A binder at this site has to cover a sheet rich in small hydroxyl-bearing threonines and serines, while also accommodating exposed hydrophobic side chains and a few charges around it. The surface belongs to a DUF5626 domain-containing protein from Lactobacillales, and the binder is a helical miniprotein of 65 residues.

Target sequence: MKKLVINFFVLGGGFFLNGHDTLASETKVNYDLNNHQLLETFTLEEQGEKVTITILDNSLFSRMPDKTYTVSKSKNNAWTISYKVNVKKNKITAAHSGQFTEIQGSFSNTSVKRHSDSLAIGKGSWKYRSATNVVQAKTTVSNNQLVIQ

Starting binder: MRRARRRRLERYLRRGIREVKRQAKARGLTDPAAIRTIAKTGLMGEDELTAVFTDEDFDRIYDSV

Here is the predicted structure of the unmutated complex.
């Protein structure tokens, strides 16, 4: 019976409040560290809004001894988070040079941090009209790829 | 004098900005604010460039390319 299958997932799954947001908010980009274009850009949806993720291999500029990548996440007509990550031997060795720009609203409490060998996060509190939301661009290293979300 | 170093670094910035704009066009990135932000973040190195150029200097150079 179709109802029994649905009820089985509900009973086994916990809160359905999460399921709706999880389906709508999944944004994830994979960027191959060994085989890629010098600039790659991806347009995604996050909660019905256009989000653009861009990765720049800074070897385009011919000056970096470490592999350096500029990661950018933009919400259309709202804000952009951008920062550099240094990557060596499939590990994040630094995260720095954050830029937080607004078309609308304002950022506060901004930070760019290397949290581990595999994780860097650029984040800030974005206030627009009467709402304040924490927004972020997260970079992880896994299997010779940068994963941005 | 600082003028020769500044001219060399400005040529470096102009070249880098041109390359980012070319790559953005080739890859279909059209949001002007996103292109500027990735160029500024990527090109503005920590010490050498920030010692010579402000954010306003970068924006002026960017707009002239």

At the outset, the binder's first helix lies against target Leu39, Leu60 and Phe61. Its second helix crosses the sheet, where binder Thr37 and Thr41 hydrogen-bond to target Thr101 and Ser82, respectively. All structures and binding changes described here are computational predictions, not experimental observations. Each step makes one mutation in the template, meaning the best design so far.

Step 1. What does Leu29Gln do in the loop after the binder's first helix?

Result: Predicted binding is reduced. Leucine rests against target Thr41, whereas glutamine gives up that contact and hydrogen-bonds to target Thr54. The new bond apparently does not repay the lost nonpolar packing.

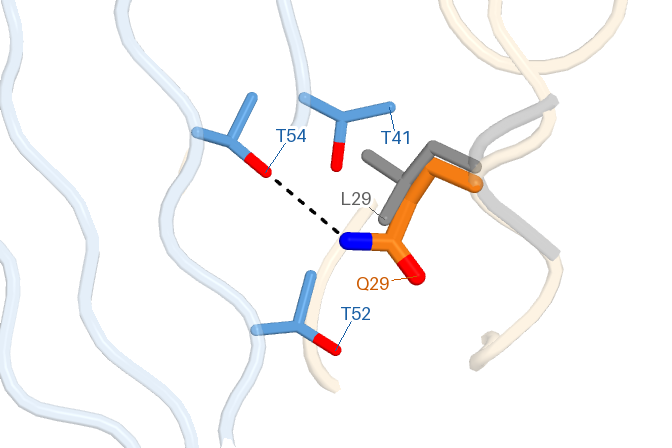
Leu29Gln, with the old side chain in gray, the new one in orange, and target Thr41, Thr52 and Thr54 in blue. Only one of the repeated predictions is pictured each time, with dashes for its possible hydrogen bonds; some don't hold up in repeat predictions, and the text doesn't count them.

Step 2. How does a small nonpolar residue, Leu29Ala, fare at the same position?

Result: The mutation is expected to reduce affinity. Alanine only grazes target Thr41, which suggests that nonpolar character is not enough without leucine's reach.

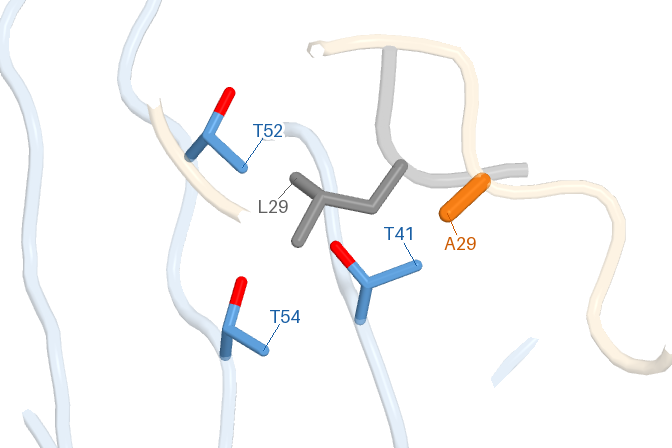
Leu29Ala beside target Thr41, Thr52 and Thr54.

Step 3. What follows from Glu46Leu, in the loop after the binder's second helix?

Result: It is predicted to destabilize the complex. Glutamate has no lasting partner in this template, while leucine meets target Met64. The added contact does not explain the outcome, though losing a negative charge may matter.

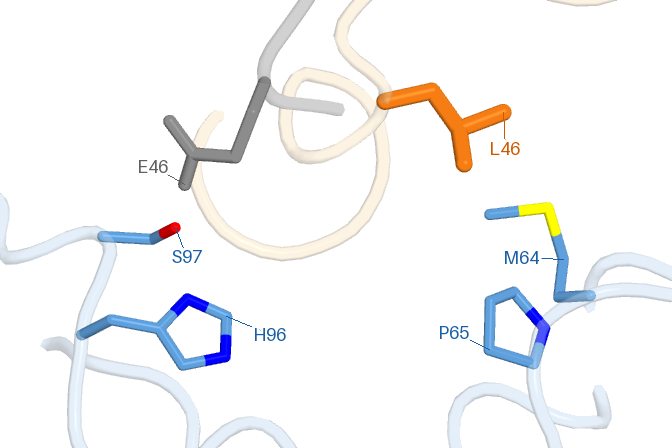
Glu46Leu with target Met64, Pro65, His96 and Ser97.

Step 4. How does Arg27Leu, late in the binder's first helix, affect the complex?

Result: Predicted binding is reduced. Arginine lies against target Gln37 and Leu39 and hydrogen-bonds to the latter's backbone. Leucine touches target Leu39, Glu40 and Thr41, but its side chain cannot make that bond, and binder Gln23 also loses contact with target Leu60. Either loss could contribute.

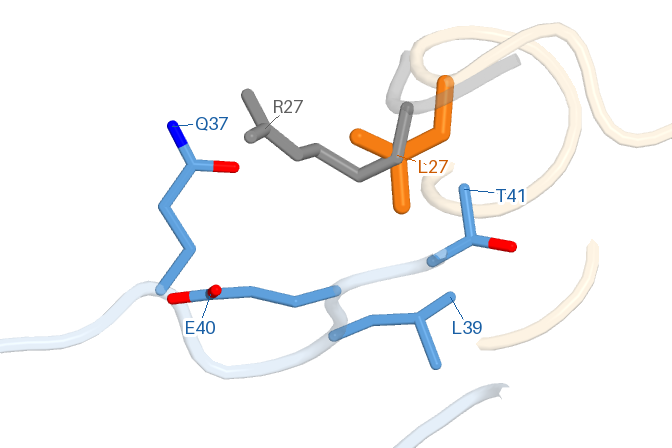
Arg27Leu with target Gln37, Leu39, Glu40 and Thr41.

Step 5. What happens when Leu29Lys puts a charge in the binder's first loop?

Result: Affinity is expected to fall. The contact with target Thr41 disappears, and lysine finds no stable replacement. Taken with glutamine and alanine, this points to a position that needs both bulk and nonpolar character.

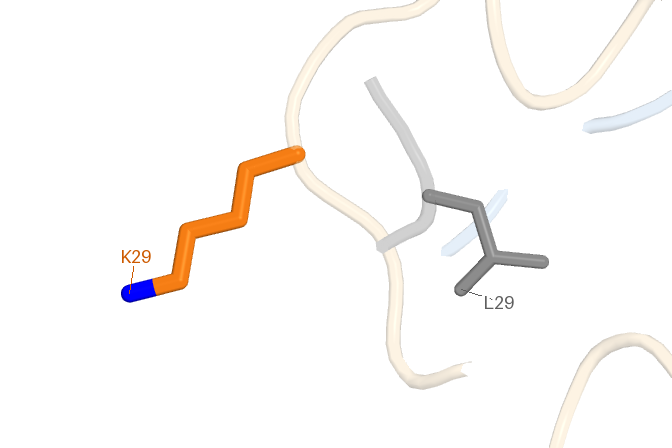
Leu29Lys, with the old binder laid onto the new pose and no target residue near enough to draw.

Step 6. What is the effect of Gly42Ala in the binder's second helix?

Result: Predicted binding is improved, and this design becomes the template. Glycine makes backbone hydrogen bonds to target Asn58 and Lys84. Alanine keeps only the Lys84 bond but sets its methyl group against target Phe61. Elsewhere, binder Thr37 gains packing with target Thr101, while binder Ile38 loses target Leu56 and Thr70. Covering the aromatic ring, together with alanine's greater helix propensity, plausibly outweighs these losses.

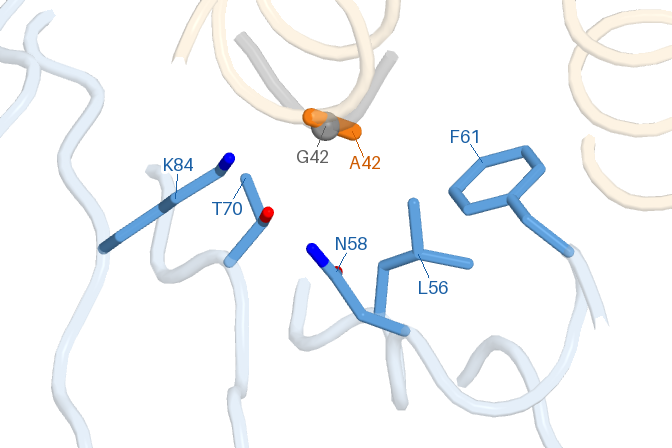
Gly42Ala among target Leu56, Asn58, Phe61, Thr70 and Lys84.

Step 7. How does the template respond to Glu19Tyr in its first helix?

Result: The mutation is predicted to destabilize the complex. Glutamate touches target Leu60, and tyrosine reaches both that residue and target Phe61. Binder Tyr12 also gains a hydrogen bond to the Phe61 backbone. These gains leave the outcome unexplained.

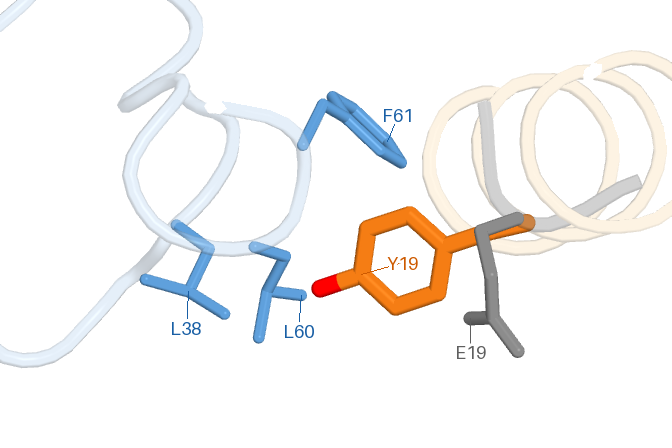
Glu19Tyr near target Leu38, Leu60 and Phe61.

Step 8. What comes of removing a first-helix side chain with Arg27Gly?

Result: This is expected to reduce affinity. In this template arginine leans on target Leu39, whereas glycine merely brushes target Thr41 and may loosen the helix. Since leucine also falls short here, arginine's combination of length and a polar tip seems to matter.

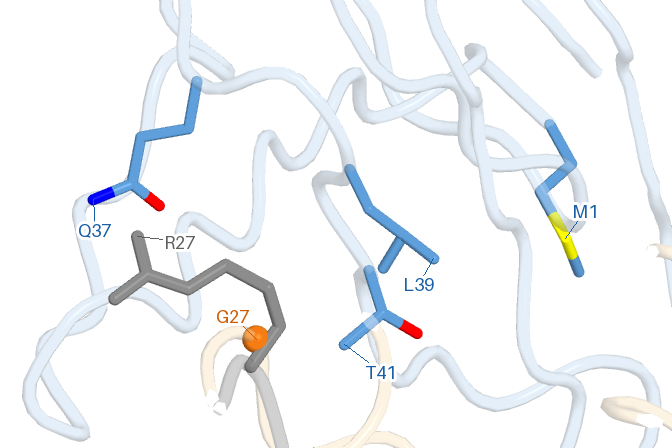
Arg27Gly with target Met1, Gln37, Leu39 and Thr41.

Step 9. What does Ala34Met do near the start of the binder's second helix?

Result: It is expected to enhance affinity, and it joins Gly42Ala in the template. Alanine scarcely reaches target Ser74 and Thr80, while methionine spreads over target Thr52, Thr54, Ser72 and Ser74. Its long, flexible side chain probably fills space left above these short residues, without bringing a charge into the interface.

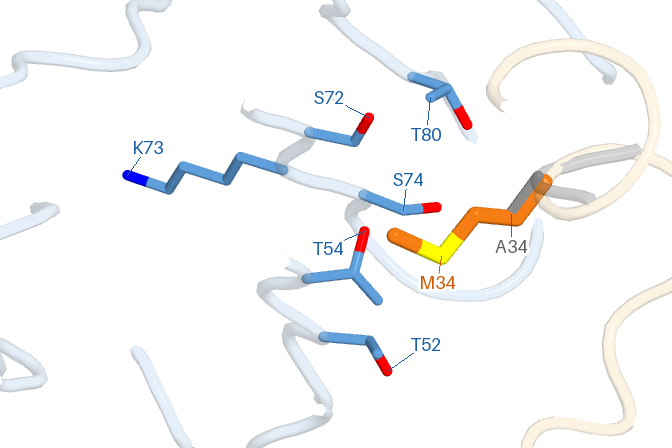
Ala34Met with target Thr52, Thr54, Ser72, Lys73, Ser74 and Thr80.

Step 10. What happens when Tyr12Phe removes a hydroxyl from the binder's first helix?

Result: Predicted binding is essentially unchanged, so the template keeps tyrosine. Both rings sit against target Phe61 and Arg63, and phenylalanine adds target Met64. The hydroxyl appears dispensable.

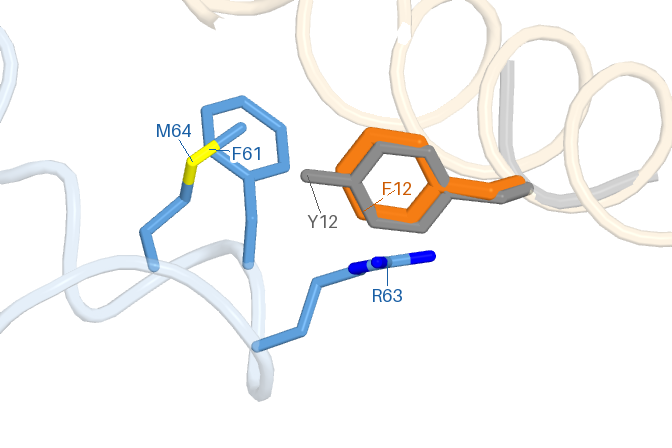
Tyr12Phe beside target Phe61, Arg63 and Met64.

Step 11. How does Arg2Ser, at the binder's amino end, fare?

Result: Expected affinity stays about the same, and the mutation is not kept. Neither residue has a persistent contact with the target, which fits a position outside the interface.

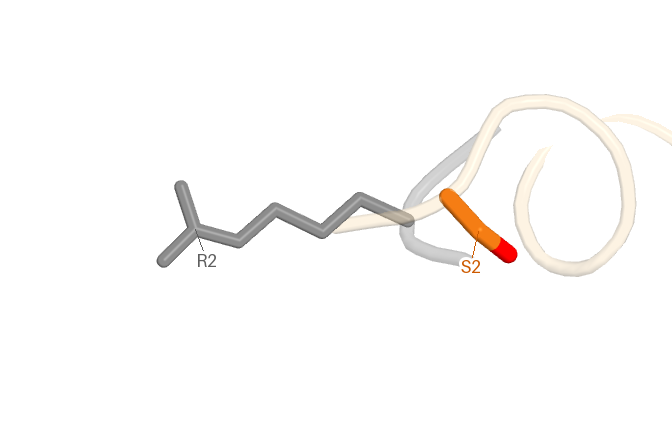
Arg2Ser, with no target residue close enough to be shown.

Step 12. What follows from Ala33Leu in the binder's second helix?

Result: Predicted binding is reduced. Alanine touches target Ile103, and leucine extends this to target Thr101 and Glu102. Elsewhere, however, binder Tyr12 parts from target Arg63, binder Glu46 leaves target Met64, and binder Glu48 loses its salt bridge to Arg63. The extra bulk may shift the binder enough to disturb that patch.

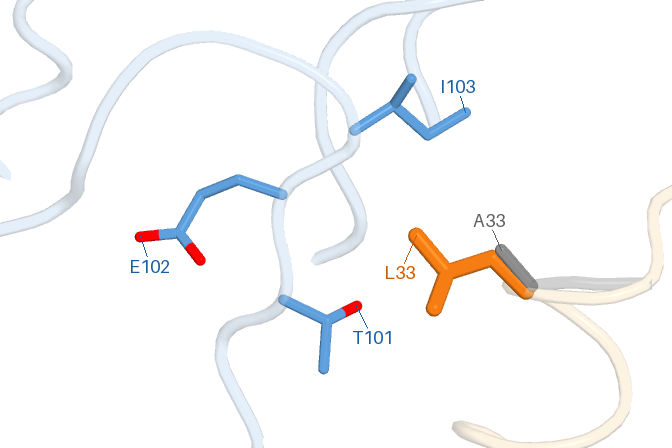
Ala33Leu with target Thr101, Glu102 and Ile103.

Step 13. What is the effect of shortening an acid in the binder's third helix with Glu48Asp?

Result: The complex is predicted to be about as stable as before, and glutamate stays. Either acid forms a salt bridge with target Arg63, so the exact length seems unimportant.

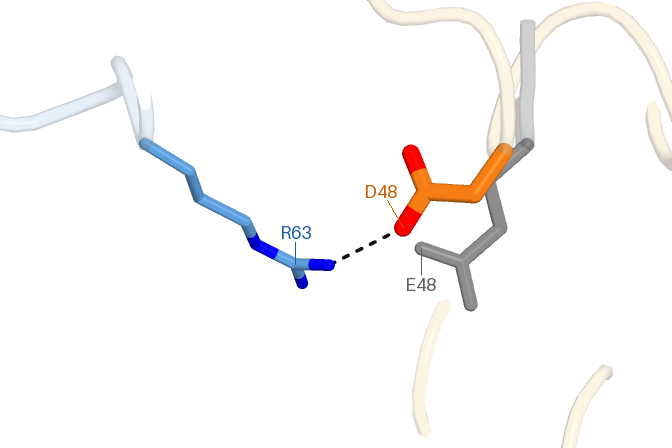
Glu48Asp and target Arg63.

Step 14. How does an aromatic ring, Glu46Phe, fare in the binder's second loop?

Result: It is expected to reduce affinity. Glutamate contacts target Met64 in the current template, whereas phenylalanine settles on nothing. As with leucine earlier, a hydrophobic group seems a poor exchange for the acid.

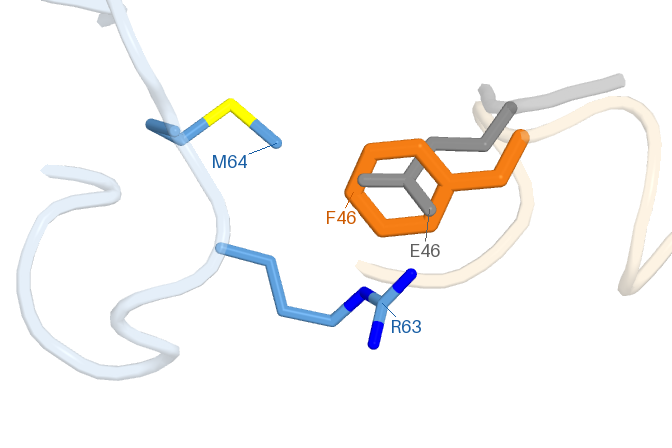
Glu46Phe with target Arg63 and Met64.

Step 15. What does Gln23Leu do in the binder's first helix?

Result: Predicted binding is about unchanged, and the template retains glutamine. Leucine preserves the contact with target Leu39 and adds target Leu38. The amide is apparently not essential, but extra nonpolar surface brings no clear benefit.

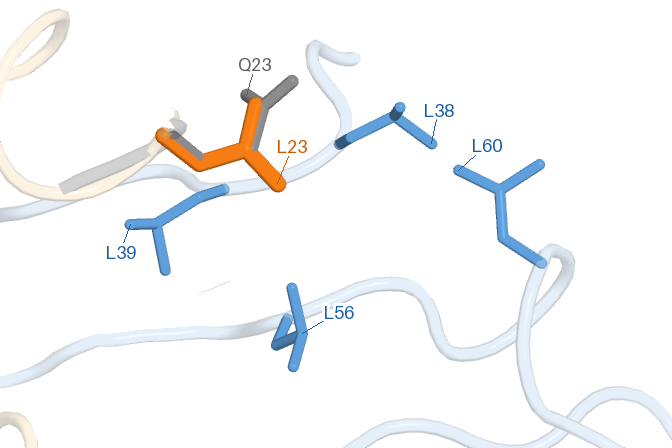
Gln23Leu near target Leu38, Leu39, Leu56 and Leu60.

Step 16. And what of Gln23His at the same position?

Result: Histidine is predicted to destabilize the complex. It touches target Leu38 and Leu60 as well as glutamine's partner, Leu39. Yet the losses seen with Ala33Leu recur: binder Tyr12 and Glu48 disengage from target Arg63, and binder Glu46 from target Met64. The rigid ring may alter the binder's seating in a way that leucine does not.

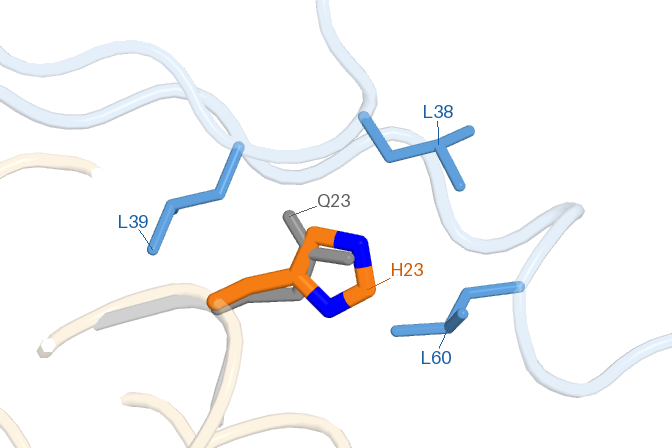
Gln23His near target Leu38, Leu39 and Leu60.

Step 17. What comes of Glu46Asp in the binder's second loop?

Result: Little change in affinity is expected, and the template stands. Aspartate trades glutamate's contact with target Met64 for a salt bridge to target Arg63. With the two acids comparable and both hydrophobic replacements disfavored, negative charge is the likely preference here.

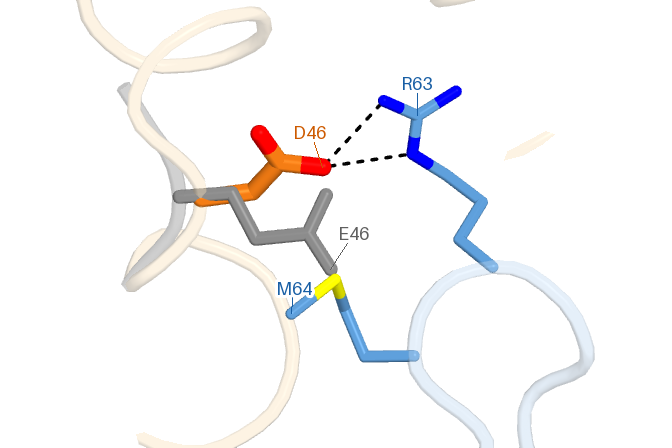
Glu46Asp with target Arg63 and Met64.

The best design overall is Ala34Met+Gly42Ala. Its predicted binding is greatly improved over the start, and its interface is modelled with confidence.

Final binder: MRRARRRRLERYLRRGIREVKRQAKARGLTDPAMIRTIAKTALMGEDELTAVFTDEDFDRIYDSV

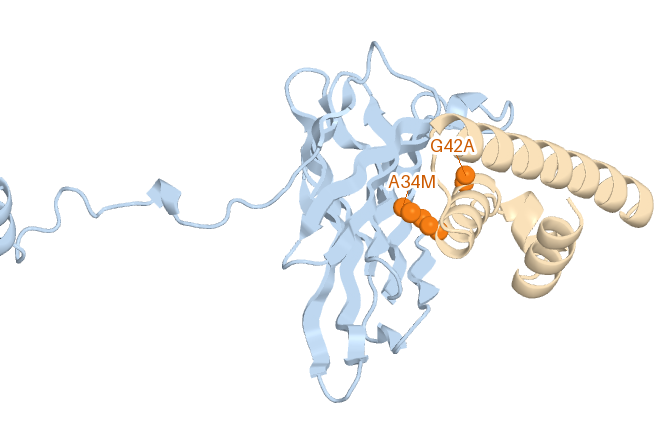
The whole final complex, with the target in pale blue, the binder in pale orange and the side chains from Ala34Met+Gly42Ala as orange spheres.

The predictions favor a second helix whose side chains are sized to the target's surface: a long, flexible Met34 over the threonines and serines, a compact Ala42 against target Phe61, and alanine rather than leucine at position 33. Binder Thr37 and Thr41 supply hydrogen bonds to the sheet, and binder Val20 and Leu43 help cover Phe61, although none of these four is tested by mutation.

Around that core, the modelled binder does best with a bulky nonpolar Leu29 against target Thr41 and Thr54, and with Arg27, which in the final complex bonds to the backbone of target Leu39 and pairs with target Glu40. The patch around target Arg63 and Met64 is served by tyrosine or phenylalanine at binder position 12 and by either acid at binder positions 46 and 48. Binder position 23 accepts glutamine or leucine.

The predictions argue against shrinking binder Leu29 or making it polar, replacing Arg27 with leucine or glycine, and putting hydrophobic residues at position 46. They also disfavor Tyr19, His23 and Leu33 in the binder, each of which adds local contacts yet lowers expected affinity, so an added contact has to be judged by its effect on the whole complex.